The target was a DUF4926 domain-containing protein from Planctomycetaceae.

Target sequence: MGKKASSTIKAGSNIQVKEGICVPEFPEISCEGWTGMVVEVRGKKVSERTYILEWDDETEQKMPAAYKSQCEEQGLFFKMACLPGDALTLLEG

Starting minibinder: MLSVEEFLKAWYEKIKNAKPEDALELFRKMRKEALKYSDAEFNANWQLFALVYNKVKEKIAELQ

Here is the predicted structure of the unmutated complex.
Amino acid sequence: MGKKASSTIKAGSNIQVKEGICVPEFPEISCEGWTGMVVEVRGKKVSERTYILEWDDETEQKMPAAYKSQCEEQGLFFKMACLPGDALTLLEG
Amino acid sequence: MLSVEEFLKAWYEKIKNAKPEDALELFRKMRKEALKYSDAEFNANWQLFALVYNKVKEKIAELQ
């Protein structure tokens, strides 16, 4: 029996973005339900950790064109994101 | 000591110029060395880290 929770989100973990979460750089754009993989985790305490994510192909296909174009206009890489742990749900692999 | 920005740019070039089969080992070494930087300074440069990561993926894709 594994323990529940965000304490098990680590590099390689599959995740889904929680309900109500928006892209930090463009708060008008929802990323609710987007899925991907954790690439890097930084932070000593679970409550303070941030997660660098790579979106999967499914998410990349459903991303709004406006999000991709706004990223390109500002020199941002739309295939990845950085989110806090409380925005993420661990998906069983 | 290099800034996080200078550190990531230097590793980007090292990985770009490396043989494809060495890319994962170089990435692992970079991640280990990056632990010396504060989380705040590293996270302020997360997009440069993302570019390095993407270059690693491109190198791996060259392996057939």

All structures were modeled rather than measured, so every effect on binding is a prediction.

Round 1 tried Q47M+Y53A on the starting design, and predicted affinity fell sharply. On binder helix 3, Gln47 had rested against target Leu76, while Tyr53 had covered target Val39, Glu54 and Met80 and hydrogen-bonded to that glutamate. The variant could not be placed reliably. Losing the large ring was the likelier cause, though the two changes were not separated.

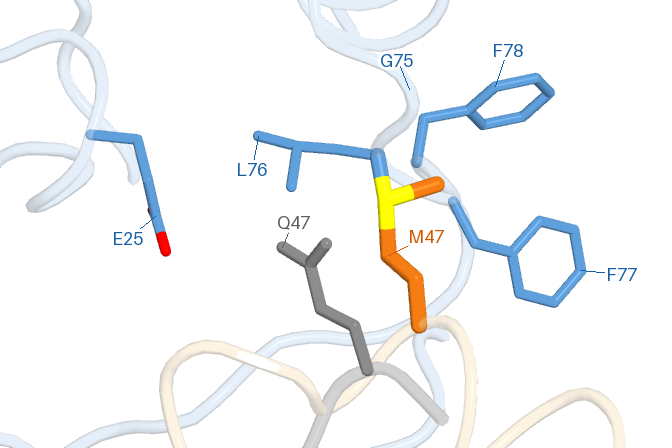
Q47M near target Leu76, Phe77 and Phe78, with the old side chain gray, the new one orange and target residues blue. Only one of the repeated predictions is pictured each time, with dashes for its possible hydrogen bonds; the description keeps to bonds found in a majority of the models.

In round 2, L51A+N54K was predicted to be helpful and became the baseline. Binder position 51 made no lasting contact as leucine or alanine, and Lys54 lay against target Phe77 just as the asparagine had. A long, positively charged side chain may suit an aromatic neighbor better, but the contacts did not explain the gain.

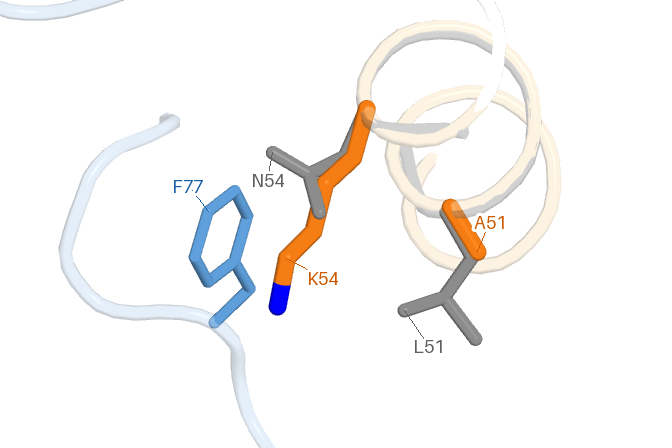
L51A+N54K, shown with target Phe77.

Round 3 introduced W46S, and computed binding went down steeply. The binder's Trp46 had spanned target Ile52, Met80, Ala81 and Cys82, a hydrophobic patch on the strands. With serine there was no convincing complex, presumably because so small and polar a side chain could not cover that surface.

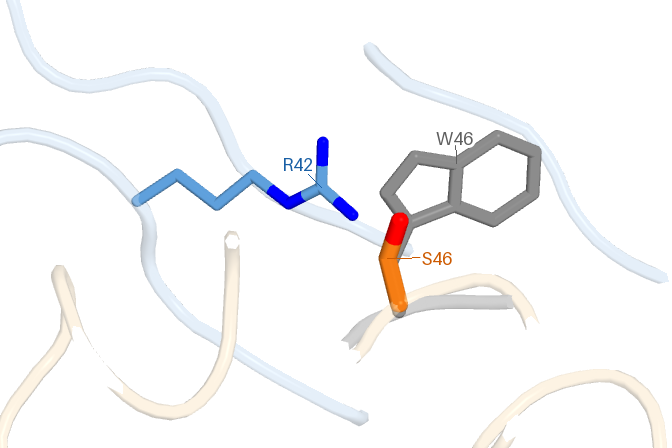
W46S with target Arg42, the old binder overlaid on the new pose.

With N43M in round 4, predicted affinity rose, and the change was kept. The binder's Asn43 had touched target Arg42 and hydrogen-bonded to target Thr50. Methionine gave up that bond but lay against both residues and reached target Ile52. Nonpolar coverage here seemed to be worth more than the hydrogen bond.

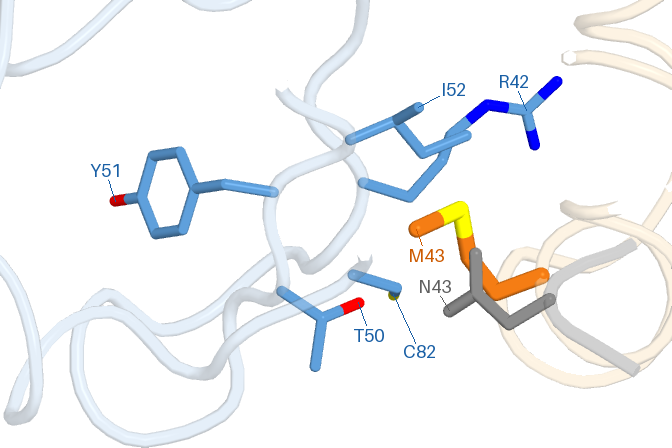
N43M among target Arg42, Thr50, Ile52 and Cys82.

Round 5 applied W46S to the new baseline, where it was predicted to be very harmful. No dependable binding mode emerged. The binder's Met43 shared target Ile52 with the tryptophan, but apparently could not make up for the missing indole.

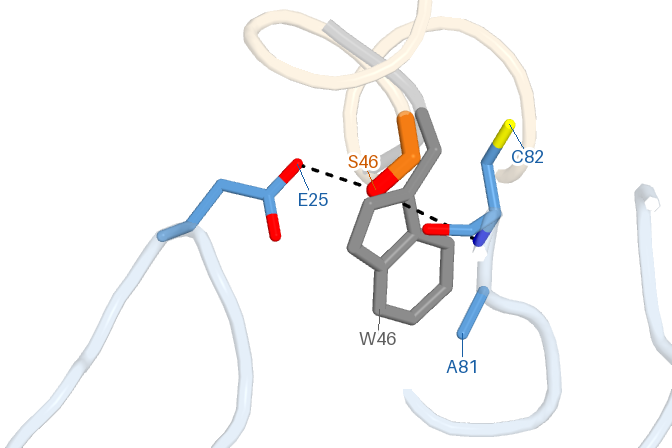
W46S with target Glu25, Ala81 and Cys82, the old binder overlaid on the new pose.

The W46S+V56A variant of round 6 was expected to be a much weaker binder. Its position on the target was uncertain. The binder's Val56 had made no persistent target contact, and losing Trp46 was probably explanation enough.

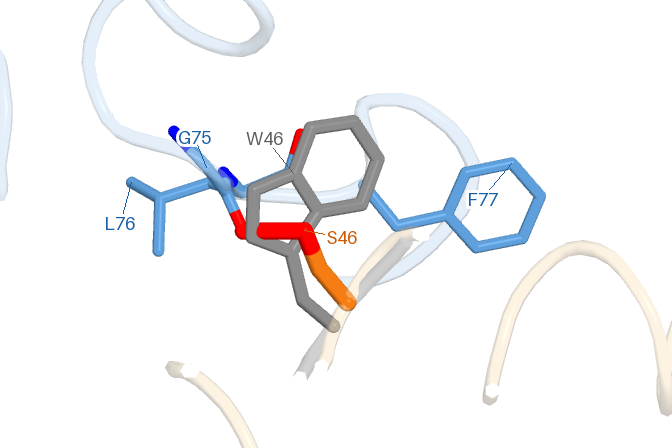
W46S with target Gly75, Leu76 and Phe77, the old binder overlaid on the new pose.

L35F, in round 7, was predicted to be harmless but no help, so the baseline stood. Leu35, on binder helix 2, had only grazed target Arg42, and phenylalanine made fuller contact. Several binder residues already surrounded that arginine, which may be why another added little.

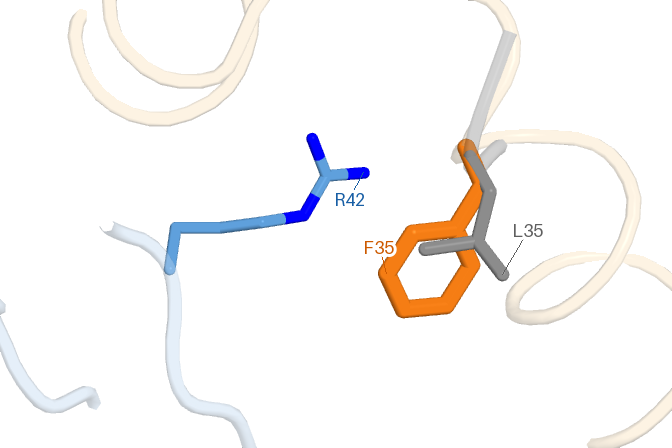
L35F beside target Arg42.

Round 8 brought A40E+M43I, which was predicted to boost binding and was carried forward. Binder position 40 had no stable target partner before or after. The binder's Ile43 retained the contacts with target Arg42, Thr50 and Ile52 and added Cys82. A branched side chain fitting the edge of the hydrophobic patch was a plausible reason, although a contribution from the new glutamate could not be excluded.

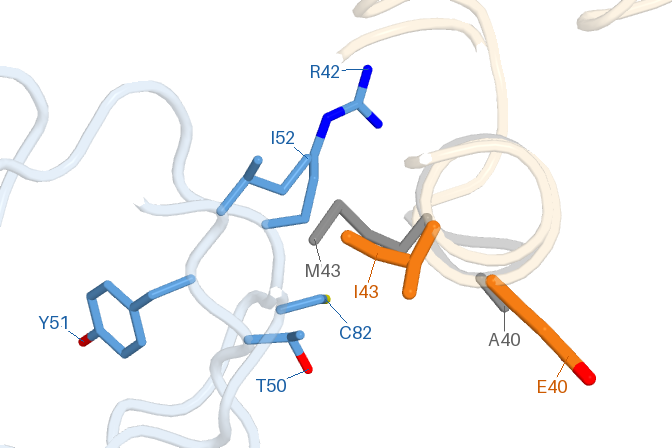
A40E+M43I with target Arg42, Thr50, Ile52 and Cys82.

For D39E+W46S in round 9, predicted affinity fell a long way. The binder's Asp39 had leaned on target Arg42, formed a salt bridge with it and hydrogen-bonded to the backbone of target Gly43. Glutamate preserved the charge with a longer reach, but the complex was too uncertain to interpret. Since W46S was so damaging alone, this said little about position 39.

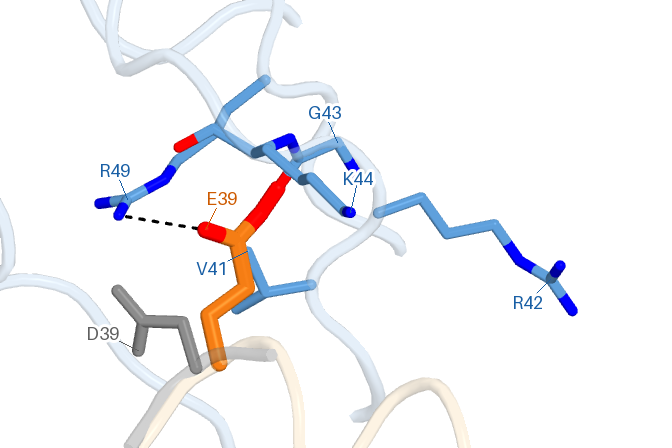
D39E near target Arg42, Gly43 and Lys44, the old binder overlaid on the new pose.

Round 10 combined A34E+F42L, and computed binding went down markedly. The binder's Glu34 made a salt bridge to target Arg42 in place of Ala34's backbone hydrogen bond, and its Leu42 still touched that arginine, as the phenylalanine had. Elsewhere on the binder, Tyr37 lost its backbone bond to the arginine, Asp39 no longer nestled against it, Arg31 brought a like charge close to it, and Phe27 left target Val39. New contacts with target Gly43 and Glu54 did not compensate. The precise arrangement around the arginine appeared to matter more than an extra charge pair.

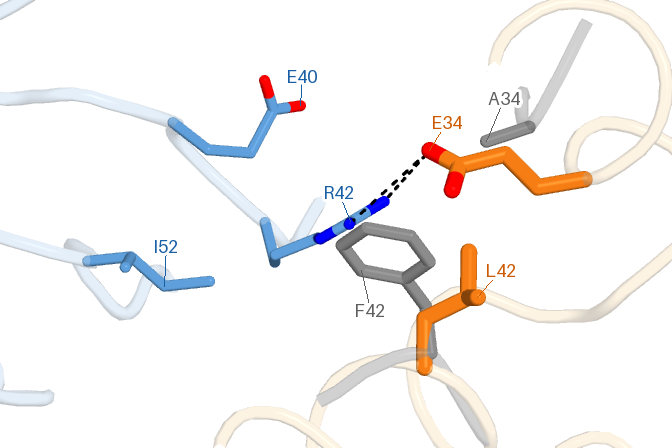
A34E+F42L with target Glu40, Arg42 and Ile52.

In round 11, I43N+K54N was predicted to diminish binding greatly. The binder's Asn43 recovered its hydrogen bond to target Thr50 but gave up target Ile52 and Cys82. Its Asn54 still met target Phe77, while its Phe27 lost target Val39. Because Glu40 and Ala51 remained in the binder, the result suggested that the earlier gains depended on position 43, position 54 or both.

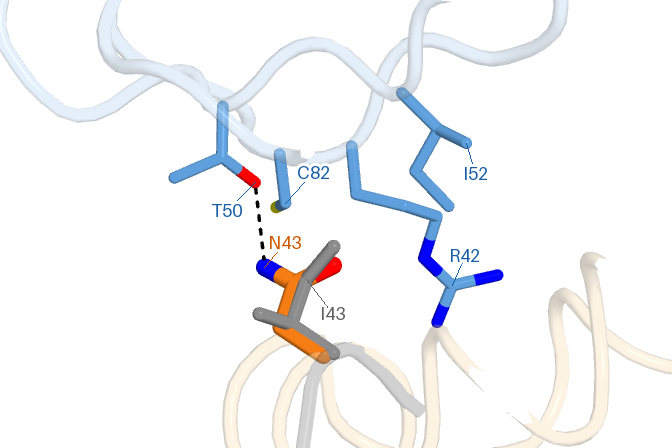
I43N with target Arg42, Thr50, Ile52 and Cys82.

Round 12 tested D39W+F42D, giving what was expected to be a far weaker binder. Both original side chains had engaged target Arg42, one through charge and the other through its ring, and the variant had no trustworthy placement. Tryptophan could not supply the salt bridge, and moving the acid to binder position 42 apparently did not replace it.

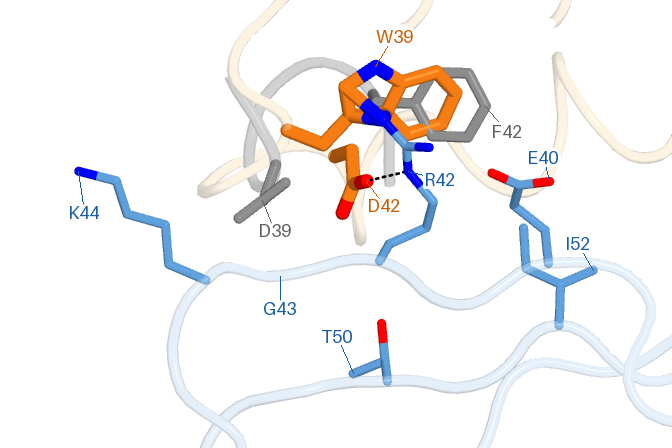
D39W+F42D near target Glu40, Arg42, Gly43 and Ile52.

F42D alone, in round 13, was predicted to be severely harmful. Without the binder's Phe42 against target Arg42, the model found no well-defined complex. An acid beside an arginine might look attractive, but aspartate removed a broad packing surface and may also have been repelled by nearby target Glu40.

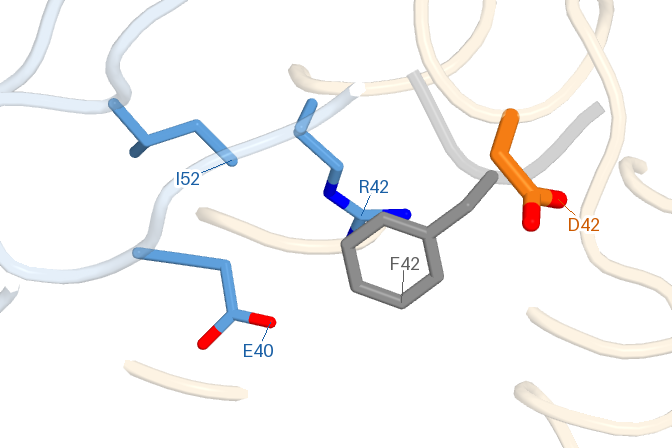
F42D with target Glu40, Arg42 and Ile52.

Round 14 paired Y37N+A50W, and predicted affinity fell steeply. Tyr37, in a binder loop, had made a backbone hydrogen bond to target Arg42, and the binder's Ala50 had sat against target Met80. The new arrangement was unreliable. Tryptophan may have been too bulky for the space, or asparagine may have altered the loop.

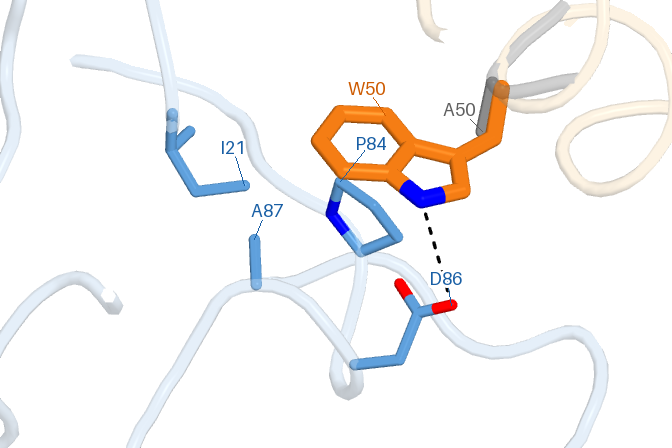
A50W with target Ile21, Pro84, Asp86 and Ala87, the old binder overlaid on the new pose.

With F49V+Y53G in round 15, computed binding went far down. The binder's Phe49 had covered target Val39, Glu40 and Ile52, one helical turn from its Tyr53. Removing both rings left no credible complex, probably because much of the packing face was gone. Glycine may also have loosened helix 3.

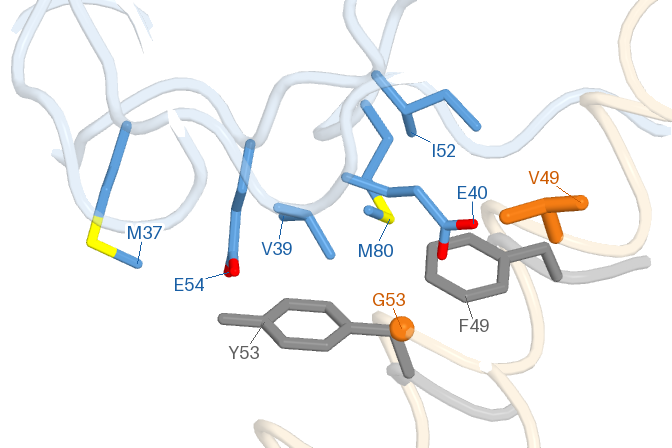
F49V+Y53G over target Val39, Glu40, Ile52, Glu54 and Met80.

Round 16 returned to W46S, which was predicted to diminish binding drastically. Even with the binder's Ile43 available to meet target Ile52 and Cys82, the binding mode was unresolved. The patch still seemed to need the tryptophan.

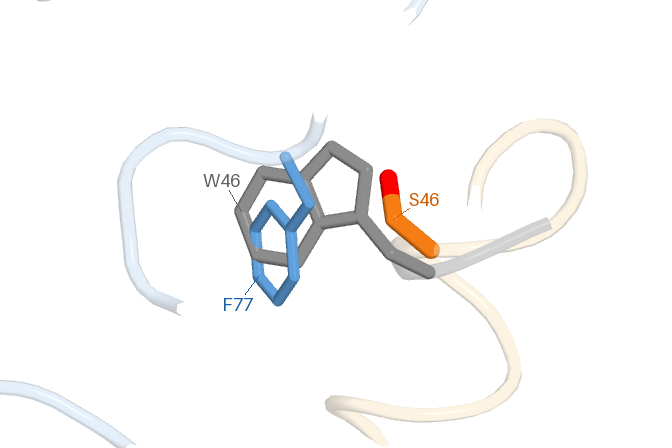
W46S with target Phe77, the old binder overlaid on the new pose.

In round 17, F42D+Y53F was predicted to be very harmful. Phenylalanine at binder position 53 kept the ring but lacked the hydroxyl for bonding to target Glu54. No reliable contacts could be read, and since F42D alone had a similar effect, the value of that hydroxyl remained unknown.

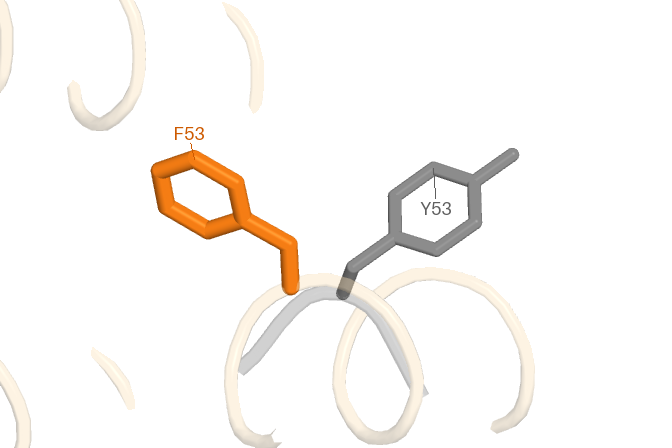
Y53F, the old binder overlaid on the new pose, with no target residue near enough to draw.

Round 18 made R31K+A50V, and predicted affinity fell. The binder's Lys31 preserved the arginine's salt bridge to target Glu40 and added a hydrogen bond to the backbone of target Val39. Its Val50 kept target Met80 and also reached target Phe77. These added contacts did not explain the decline, and neither change was retained.

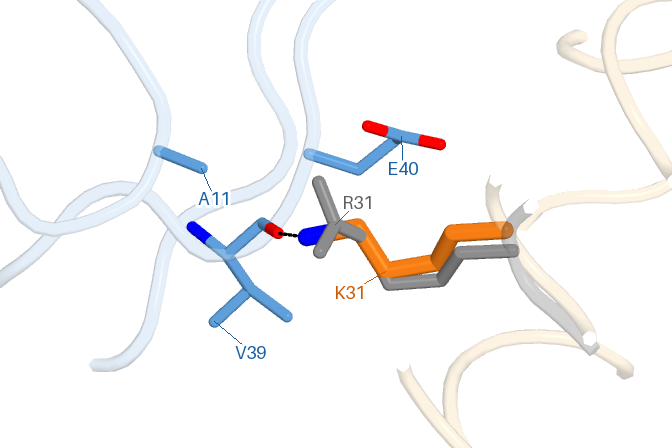
R31K with target Ala11, Val39 and Glu40.

The F49Y+K54N variant of round 19 was expected to be a much weaker binder. Its Tyr49 kept the contacts with target Val39, Glu40 and Ile52 and gained a hydrogen bond to that glutamate. Its Asn54 stayed against target Phe77, but its Phe27 came away from target Val39. The hydroxyl may have disturbed local packing, or the lysine may have been missed, as the same Phe27 contact had vanished when K54N was part of round 11.

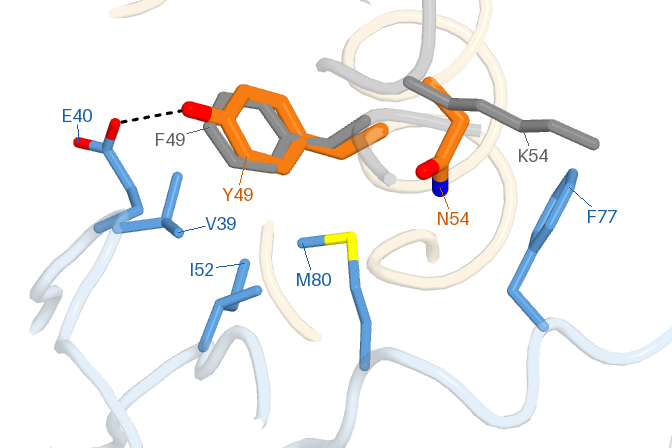
F49Y+K54N with target Val39, Glu40, Ile52 and Phe77.

The best design was the baseline from round 8, carrying A40E+N43I+L51A+N54K, and its predicted affinity was far above that of the start.

Final minibinder: MLSVEEFLKAWYEKIKNAKPEDALELFRKMRKEALKYSDEEFIANWQLFAAVYKKVKEKIAELQ

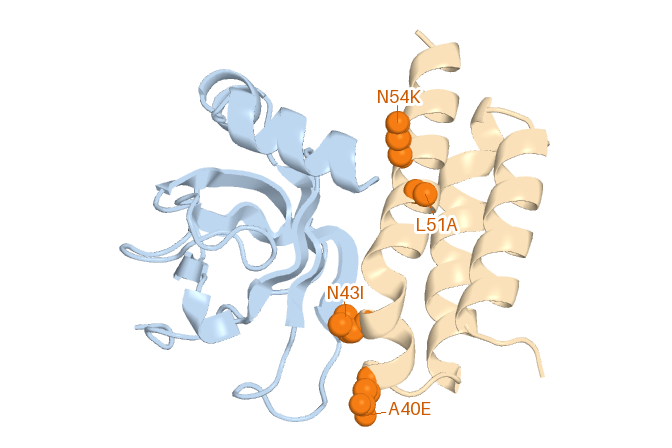
The final complex, with the target pale blue, the binder pale orange and side chains that differ from the start as orange spheres.

Taken together, the predictions favored a helix that covered the target's hydrophobic strands with large nonpolar side chains. The clearest case was the binder's Trp46, over target Ile52, Met80, Ala81 and Cys82. Binder position 43 did better with methionine than asparagine, and held isoleucine in the best design. The binder's Phe49 and Tyr53 extended the aromatic face across target Val39, and its Lys54 met target Phe77, though all three were tested only in paired changes.

The models also favored enclosing target Arg42 with an aromatic ring at binder position 42, aspartate at 39 and backbone hydrogen bonds from 34 and 37. The binder's Arg31 and Lys57 supplied positive partners for target Glu40 and Glu54. The things to avoid were shrinking the aromatic residues, putting an acid at binder position 42, rearranging the groups around the target's arginine and, more tentatively, enlarging the binder's Ala50. An added hydrogen bond or salt bridge was no assurance of stronger predicted binding.